The target is a YfiR family protein from a Candidatus Competibacteraceae bacterium.

Target sequence: MVVLRRWRRFSRQVWMRVLAIGLQLLALSGMAQEYGEYEVKAAYLYNFARFAKWPTSVFAEDSSLLVLCIVGKNPFGDALDALAGKAVDTHAIRIQHMTGLPGVAALRGCHLLFISRSEQGRLPQLLATLEGLPVLSVSDIDSFAQVGGMIGLVERDRRIHFDINLAVVQRSGIRLSSQLLKLARVFDE

Starting binder: DEKREKAKAMLSFLQGMAEINDIIRPRNGGILGSFVYDQLHDMLDFVEENLGEDDEEDRRLLRRFRRETERDERESRRRERRLRRQ

Backbone model:
């Protein structure tokens, strides 16, 4: 029944037509992927934070912040920054933008790290530095979970899915809810 | 069974998406694209197909999320039409 609904066609190529009116500049800037793709991915980052538990030692005693870092070129436009101040349990999200190749000390300041596609050439070094740190790594770089990242965002059939490398997560001391694991393709390498 | 438990997990995931849907959209009257609504509808459809008959509370929550998504989608289309006329 639900699969037979034609509601999916309501938006056919709507984002294409919208761009012709007032969004042409965003498309021309090359910042637009498909409209909504990175809004969905931002929502997924929020959910990953909701379904993760960090060792209590990673939170400063007087700080109720959950630090969501991004390294590299920001593909989210305003969507990631809009999460600032949103609560996860007792912690308010703070967004932190990083450039270059951050060292261990900088990365330890993050609870969640989104690694932009712009960092693909530095990925082996970033992953080596992150190994064993209680930092939830997330990226939409191809095969991210398979090459040692924790959560890889994957597009299939114009939908966002995610893969989890459970072994990498376990070595970090982070725990992920069984509910989140049920929604993922899980690798254990 | 396994699909029913996955549907319950998906419903919890949908709750998180609903909590931030209004804050991640462009603030200055921008248009939230069909990609978001297509994603939400596919998730809602999976939950509806796989919840059990005894999952009354979960079905009530699902109906609320579906109504809210459809309402927001209609308002987004109205906003899109207004921007096209400019």
């Amino acid at each position: 029944m639900v699969v037979l609904r034609r509601w999916r066609r309501f938006s056919r190529q709507v984002w294409m037509r919208v761009l012709a009116i007032g969004l042409q500049l965003l498309a021309l800037s090359g910042m637009a992927q498909e409209y909504g793709e990175y809004e969905v991915k931002a929502a997924y980052l929020y959910n990953f934070a909701r379904f993760a538990k960090w060792p209590t030692s990673v939170f400063a005693e007087d700080s109720s912040l959950l630090v969501l870092c991004i390294v590299g070129k920001n593909p989210f436009g305003d969507a990631l920054d809009a999460l600032a101040g949103k609560a996860v349990d007792t912690h308010a999200i703070r967004i932190q933008h990083m450039t270059g190749l951050p060292g261990v000390a900088a990365l330890r300041g993050c609870h969640l790290l989104f690694i932009s596609r712009s960092e693909q050439g530095r990925l082996p070094q970033l992953l080596a530095t992150l190994e064993g740190l209680p930092v939830l790594s997330v990226s939409d770089i191809d095969s991210f979970a398979q090459v040692g990242g924790m959560i890889g965002l994957v597009e299939r059939d114009r939908r966002i899915h995610f893969d989890i490398n459970l072994a990498v997560v376990q070595r970090s001391g982070i725990r992920l809810s069984s509910q989140l694991l049920k929604l993922a393709r899980v690798f254990d390498e | 069974d396994e699909k029913r438990e996955k549907a319950k997990a998906m419903l919890s995931f949908l709750q998180g998406m609903a909590e931030i849907n209004d804050i991640i959209r462009p603030r200055n009257g921008g248009i939230l694209g069909s990609f978001v609504y297509d994603q939400l509808h596919d998730m809602l459809d999976f939950v509806e197909e796989n919840l059990g008959e005894d999952d009354e509370e979960d079905r009530r929550l699902l109906r609320r999320f579906r109504r809210e998504t459809e309402r927001d989608e209609r308002e987004s289309r109205r906003r899109e039409r207004r921007l096209r006329r400019q």

All structures and outcomes here are predictions, with no measured affinities behind them.

## Round 1: Gly16 and Ser34

Changing the binder's Gly16 to Glu and Ser34 to Tyr gave a far worse ranking. Gly16, in helix 1, had grazed the target's Tyr46, Asn47 and Arg50, while Ser34, in helix 2, had no stable contact. The variant could not be placed reliably on the target. Glutamate may have lacked room, but neither substitution was tested alone.

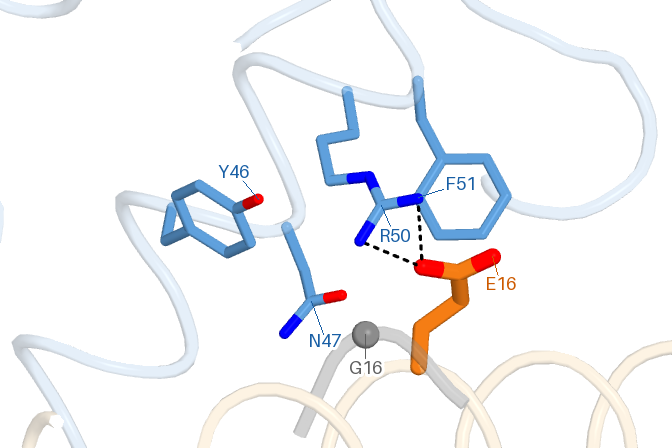
Gly16 to Glu near Tyr46, Asn47, Arg50 and Phe51, with the old side chain gray, the new one orange and target residues blue. Here and below, any dashes link polar atoms that lie close in one sampled model; a bond that most other predictions lack is treated as absent in the text.

## Round 2: Phe13 and Asp38

With Phe13 to Tyr and Asp38 to Ser, the binder underperformed badly in silico. Phe13, in helix 1, had occupied a largely hydrophobic pocket of target Tyr44, Asn47, Phe48, Phe51, Phe162, Leu180 and Leu183. Tyrosine lost Phe48, and the pose moved. Position 38 only brushed target Arg159 either way, so a poorly accommodated tyrosine hydroxyl seemed the likelier cause.

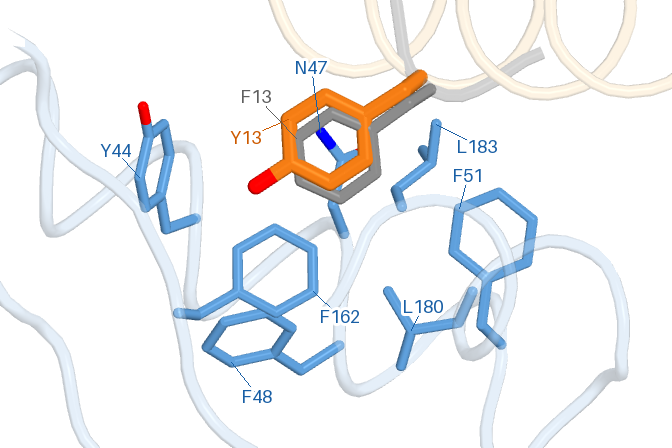
Phe13 to Tyr among target Tyr44, Phe48, Phe51, Phe162 and Leu183.

## Round 3: Ser12 and His41

Ser12 to Ala and His41 to Gly were predicted to be harmless, and the incumbent stayed. Alanine kept the backbone hydrogen bond to target Arg50, which needs no serine hydroxyl, and added packing on Phe51. Position 41 remained off the interface.

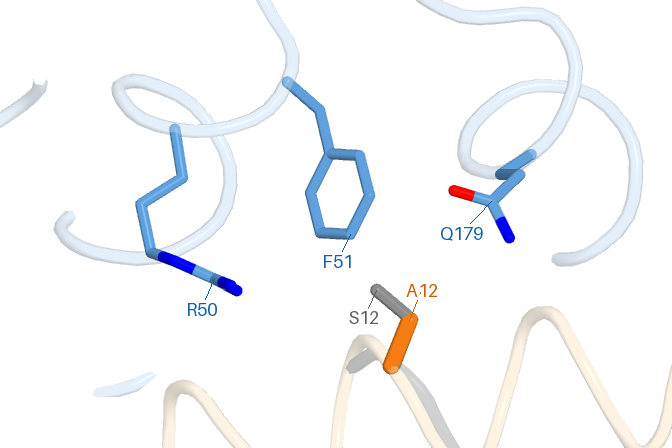
Ser12 to Ala beside target Arg50, Phe51 and Gln179.

## Round 4: Ala9 and Met17

Ala9 to Asn with Met17 to Tyr ranked worse. Both lie in helix 1. Asparagine kept target Gln179 and Leu183 but lost Lys182; tyrosine kept Ala43 but lost Tyr44. A rigid ring may have fitted less well than flexible methionine, though either substitution could have been responsible.

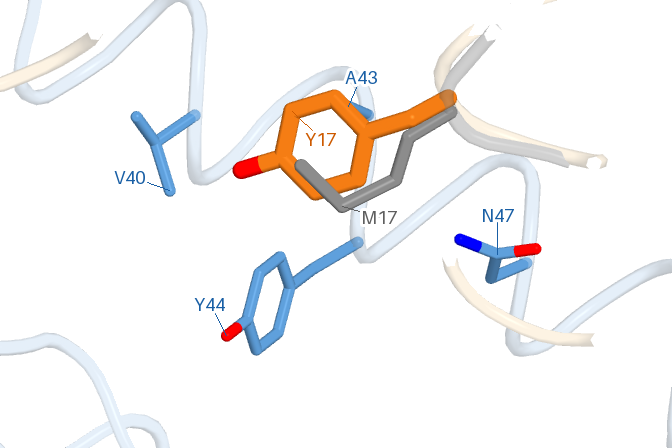
Met17 to Tyr near target Val40, Ala43, Tyr44 and Asn47.

## Round 5: Ala18 and Gln39

Ala18 to Phe and Gln39 to Asn together outperformed the incumbent in silico and were carried forward. Position 18 stayed off the interface. In helix 2, the shorter Asn39 gave up packing on target Val40 and Ile160 and a hydrogen bond to Tyr44, but kept Arg159 and the bond to Ile160's backbone. The binder repositioned, and its Glu19 gained a salt bridge to target Lys86. That rearrangement may have mattered more than the local losses.

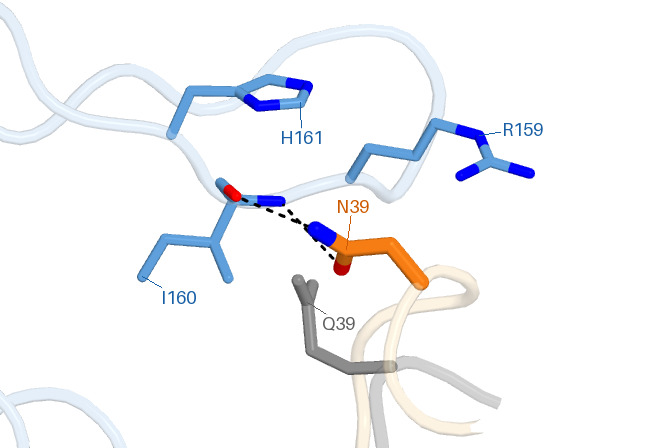
Gln39 to Asn near target Arg159, Ile160 and His161, with the old binder overlaid on the new pose.

## Round 6: Ala9 and Tyr37

The pairing of Ala9 to Phe and Tyr37 to Arg was predicted to be harmful. Phe9 added target Phe51 and Leu180, but binder Met10 and Phe13 lost Leu183, suggesting crowding. In helix 2, Tyr37 had lain against target Val40, Glu155, Arg158, Arg159 and Ile160. Arginine held none of these, perhaps repelled by the target's arginines.

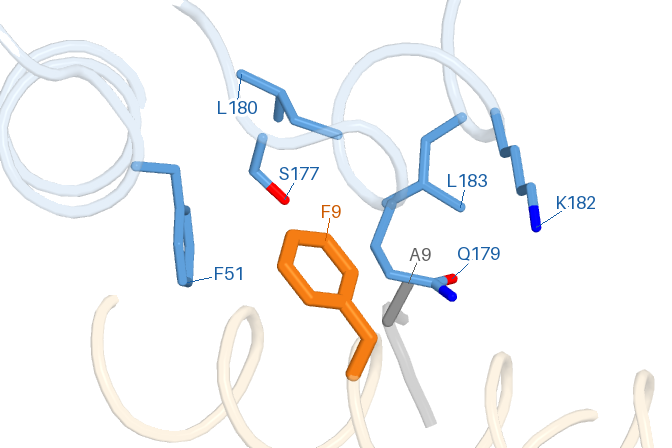
Ala9 to Phe near target Phe51, Gln179, Leu180 and Leu183.

## Round 7: Lys6 and Phe13

Lys6 to Tyr plus Phe13 to Ser ranked far worse. In helix 1, position 6 traded target Leu183 for Lys182. Ser13 hydrogen-bonded to Asn47 but lost all the pocket packing, and the binder shifted, breaking Glu19's salt bridge. Emptying the hydrophobic pocket was probably the main cost.

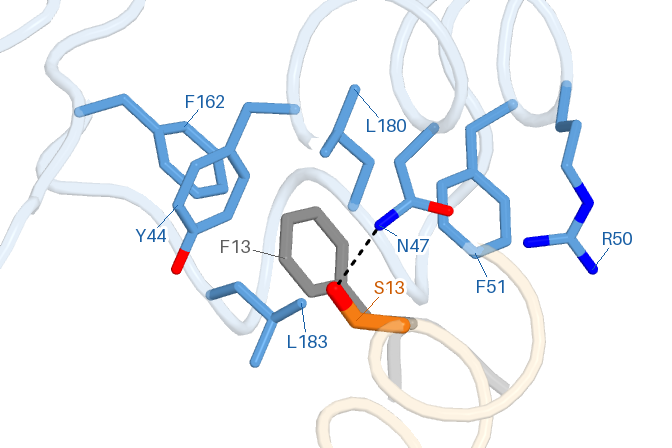
Phe13 to Ser amid target Tyr44, Asn47, Phe51, Phe162 and Leu183.

## Round 8: Phe35 and Glu56

The variant carrying Phe35 to Met and Glu56 to Val ranked better and became the incumbent. Phe35, in helix 2, had by then rested only on target Val40. Met35 packed against Gly36, Glu37, Glu155, Arg158 and Ile160 and formed a main-chain hydrogen bond with Tyr35. Binder Gly33 and Ser34 gained hydrogen bonds to target Glu39 and Arg158, respectively. Methionine's flexibility plausibly seated this segment better, although Val56, off the interface in helix 3, may have contributed.

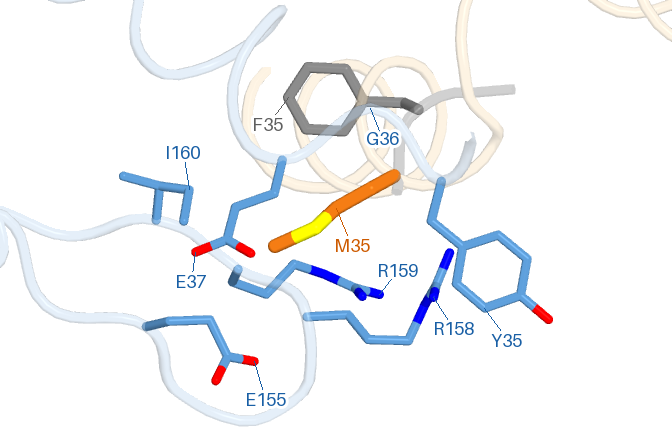
Phe35 to Met among target Tyr35, Gly36, Glu37, Glu155, Arg158 and Ile160.

## Round 9: Arg27 and Asn39

Substituting Arg27 to Lys and Asn39 to His made the binder underperform in silico. Lys27, in helix 1, lost arginine's contact with target Ala82. His39 restored the hydrogen bond to Tyr44 and kept the one to Ile160's backbone, but lost Val40 and the bond to Arg158's backbone. Binder Glu19 also left Tyr46 and Lys86. The recovered bond apparently could not offset these losses.

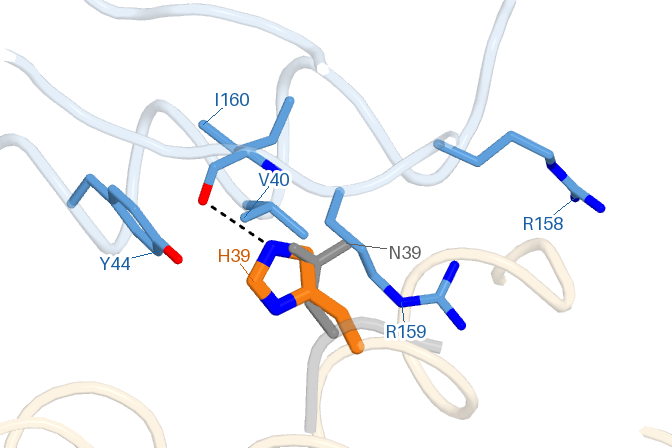
Asn39 to His beside target Val40, Tyr44, Arg158, Arg159 and Ile160.

## Round 10: Ala9 and Leu32

Ala9 to Ser and Leu32 to Met left the ranking essentially unchanged, and neither was kept. Serine, close to alanine in size, preserved packing on target Gln179 and Leu183. In the binder's loop, Met32 made fuller contact with target Glu39 than leucine had, with no evident benefit.

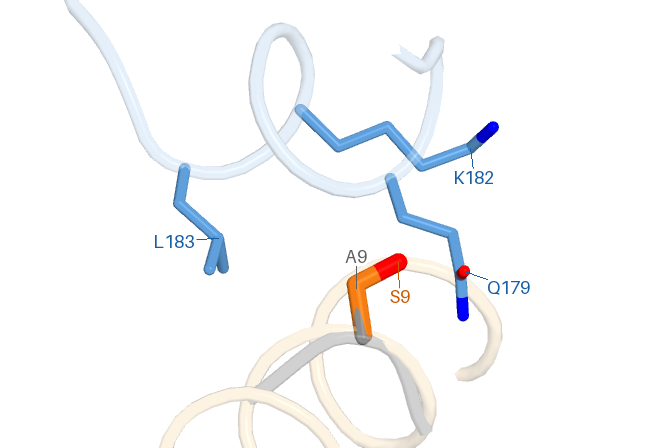
Ala9 to Ser next to target Gln179, Lys182 and Leu183.

## Round 11: Ala9 and Asp42

The predicted effect of Ala9 to Val with Asp42 to Thr was neutral, so the incumbent remained. Valine also retained target Gln179 and Leu183. Thr42, in helix 2, still touched target Arg159 but lacked aspartate's salt bridge. Either that bridge mattered little or gains elsewhere, such as binder Phe13 reaching target Phe48, compensated.

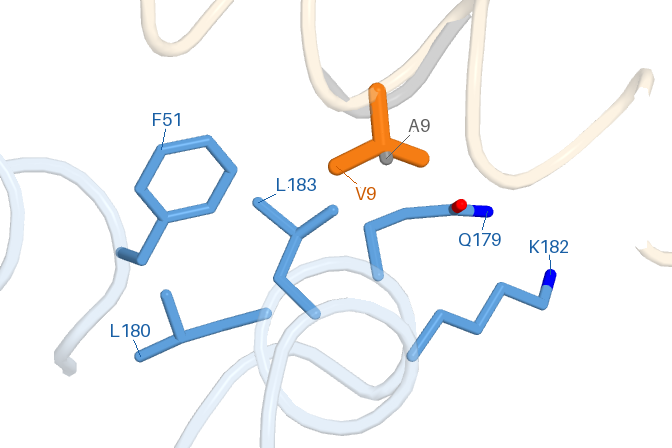
Ala9 to Val near target Phe51, Gln179, Leu180 and Leu183.

## Round 12: Ile24 and Leu32

Ile24 to Phe combined with Leu32 to Asn ranked worse. In helix 1, Phe24 kept target Glu39 but exchanged Ala79 for Ala43, while Asn32 lost leucine's faint touch on Glu39. Binder Glu19 switched its salt bridge from target Lys86 to Arg50, and binder Asp22 paired with Lys86. The bulkier ring may have disturbed the helix's seating.

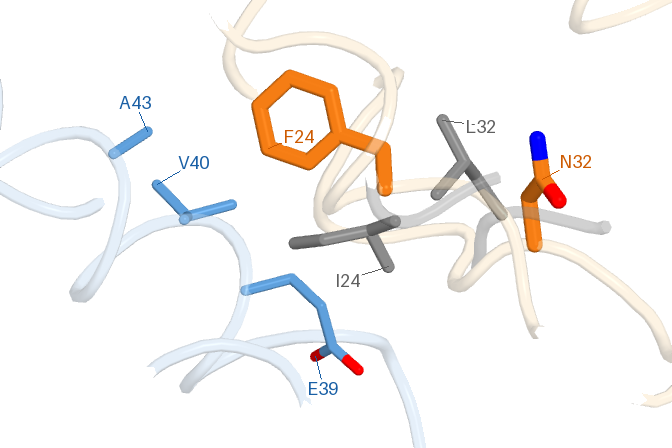
Ile24 to Phe and Leu32 to Asn near target Glu39, Val40 and Ala43, with the old binder overlaid on the new pose.

## Round 13: Ile23 and Asn28

In silico, Ile23 to Val and Asn28 to Asp, both in helix 1, underperformed the incumbent. The shorter valine kept target Ala82 but no longer reached Lys86. Asp28 lost asparagine's hydrogen bond to target Glu39, as expected when a donor becomes a like-charged carboxylate. Binder Glu19 again left Lys86 for Arg50.

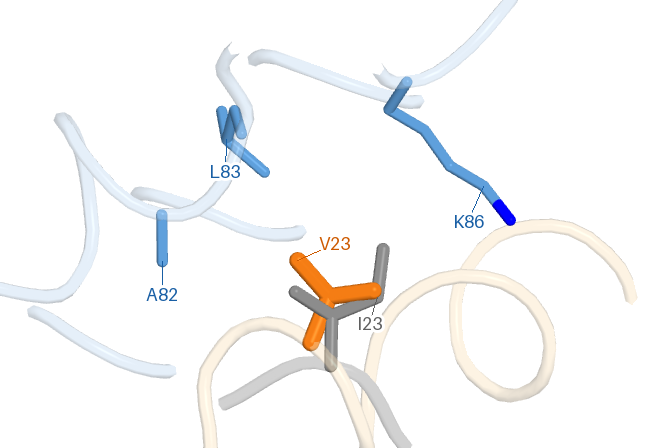
Ile23 to Val beside target Ala82, Leu83 and Lys86.

## Round 14: Phe13 and Met35

Phe13 to Trp together with Met35 to Arg was predicted to be very harmful. Trp13 kept the pocket contacts and added target Phe48 and Phe51, so its contacts did not explain the drop. Arg35 formed a salt bridge with target Glu155 but lost the Tyr35 hydrogen bond and packing on Gly36, Glu37 and Ile160. That loss, an oversized ring at 13, or both could have been at fault.

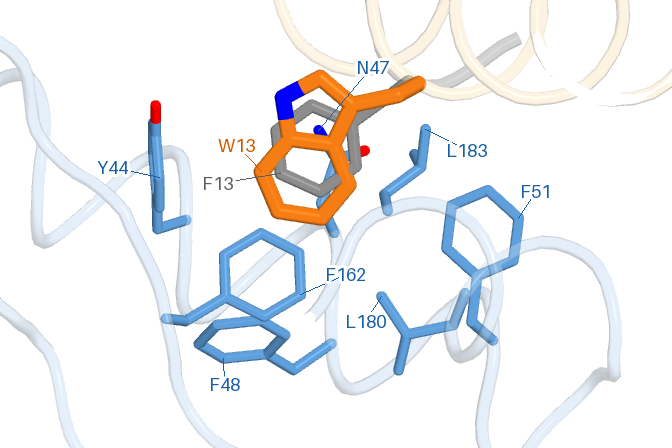
Phe13 to Trp among target Tyr44, Phe48, Phe51, Phe162 and Leu183.

## Round 15: Phe13 and Gly33

After Phe13 to Tyr and Gly33 to Pro, the design ranked far worse. Tyr13 matched phenylalanine's contacts, yet the pose moved, as in round 2, again suggesting an ill-suited hydroxyl. In the loop, proline touched target Gly36 but, having no amide hydrogen, lost glycine's backbone bond to Glu39.

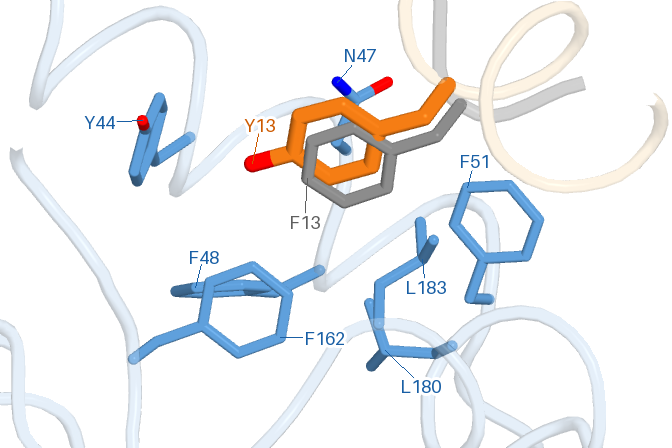
Phe13 to Tyr amid target Tyr44, Asn47, Phe162, Leu180 and Leu183.

## What the target wants

The round 8 design was the best overall. It carried Ala18 to Phe, Phe35 to Met, Gln39 to Asn and Glu56 to Val, and ranked better than the start, with a confidently predicted interface.

Final binder: DEKREKAKAMLSFLQGMFEINDIIRPRNGGILGSMVYDNLHDMLDFVEENLGEDDVEDRRLLRRFRRETERDERESRRRERRLRRQ

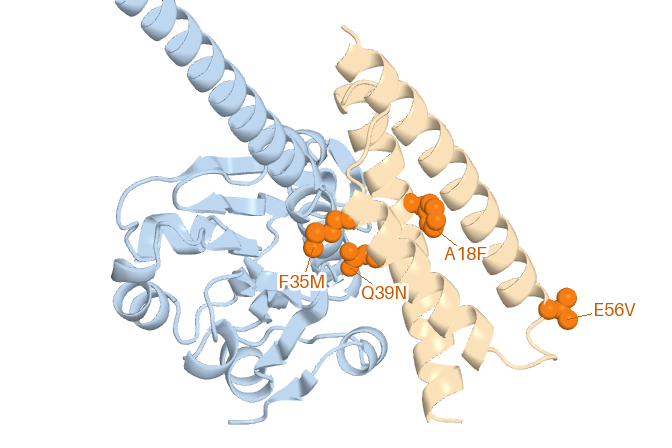
The final complex, with the target pale blue, the binder pale orange and side chains that differ from the start as orange spheres.

Since substitutions came in pairs, preferences at single positions are inferred. In binder helix 1, the predictions favor phenylalanine at 13, filling the pocket around target Tyr44, Phe162, Leu180 and Leu183. They favor a small residue at 9 (Ala, Ser or Val), and aliphatic side chains at 17, 20, 23 and 24 along target Ala43, Tyr44, Ala79, Ala82 and Leu83. Binder Glu19 paired with target Lys86 in both improved designs and lost that partner in many poorer ones.

Further along the binder, they favor hydrogen-bond donors facing target Glu39, supplied by Asn28 and the Gly33 backbone. Helix 2 did best with flexible, nonpolar methionine at 35, tyrosine at 37, and compact asparagine at 39 bonding to the backbone of target Arg158 and Ile160.

The predictions argue against Tyr, Trp or Ser at binder position 13, and more tentatively against aromatic bulk at 9, 17 or 24, acids at 16 or 28, proline at 33, and arginine at 35 or 37.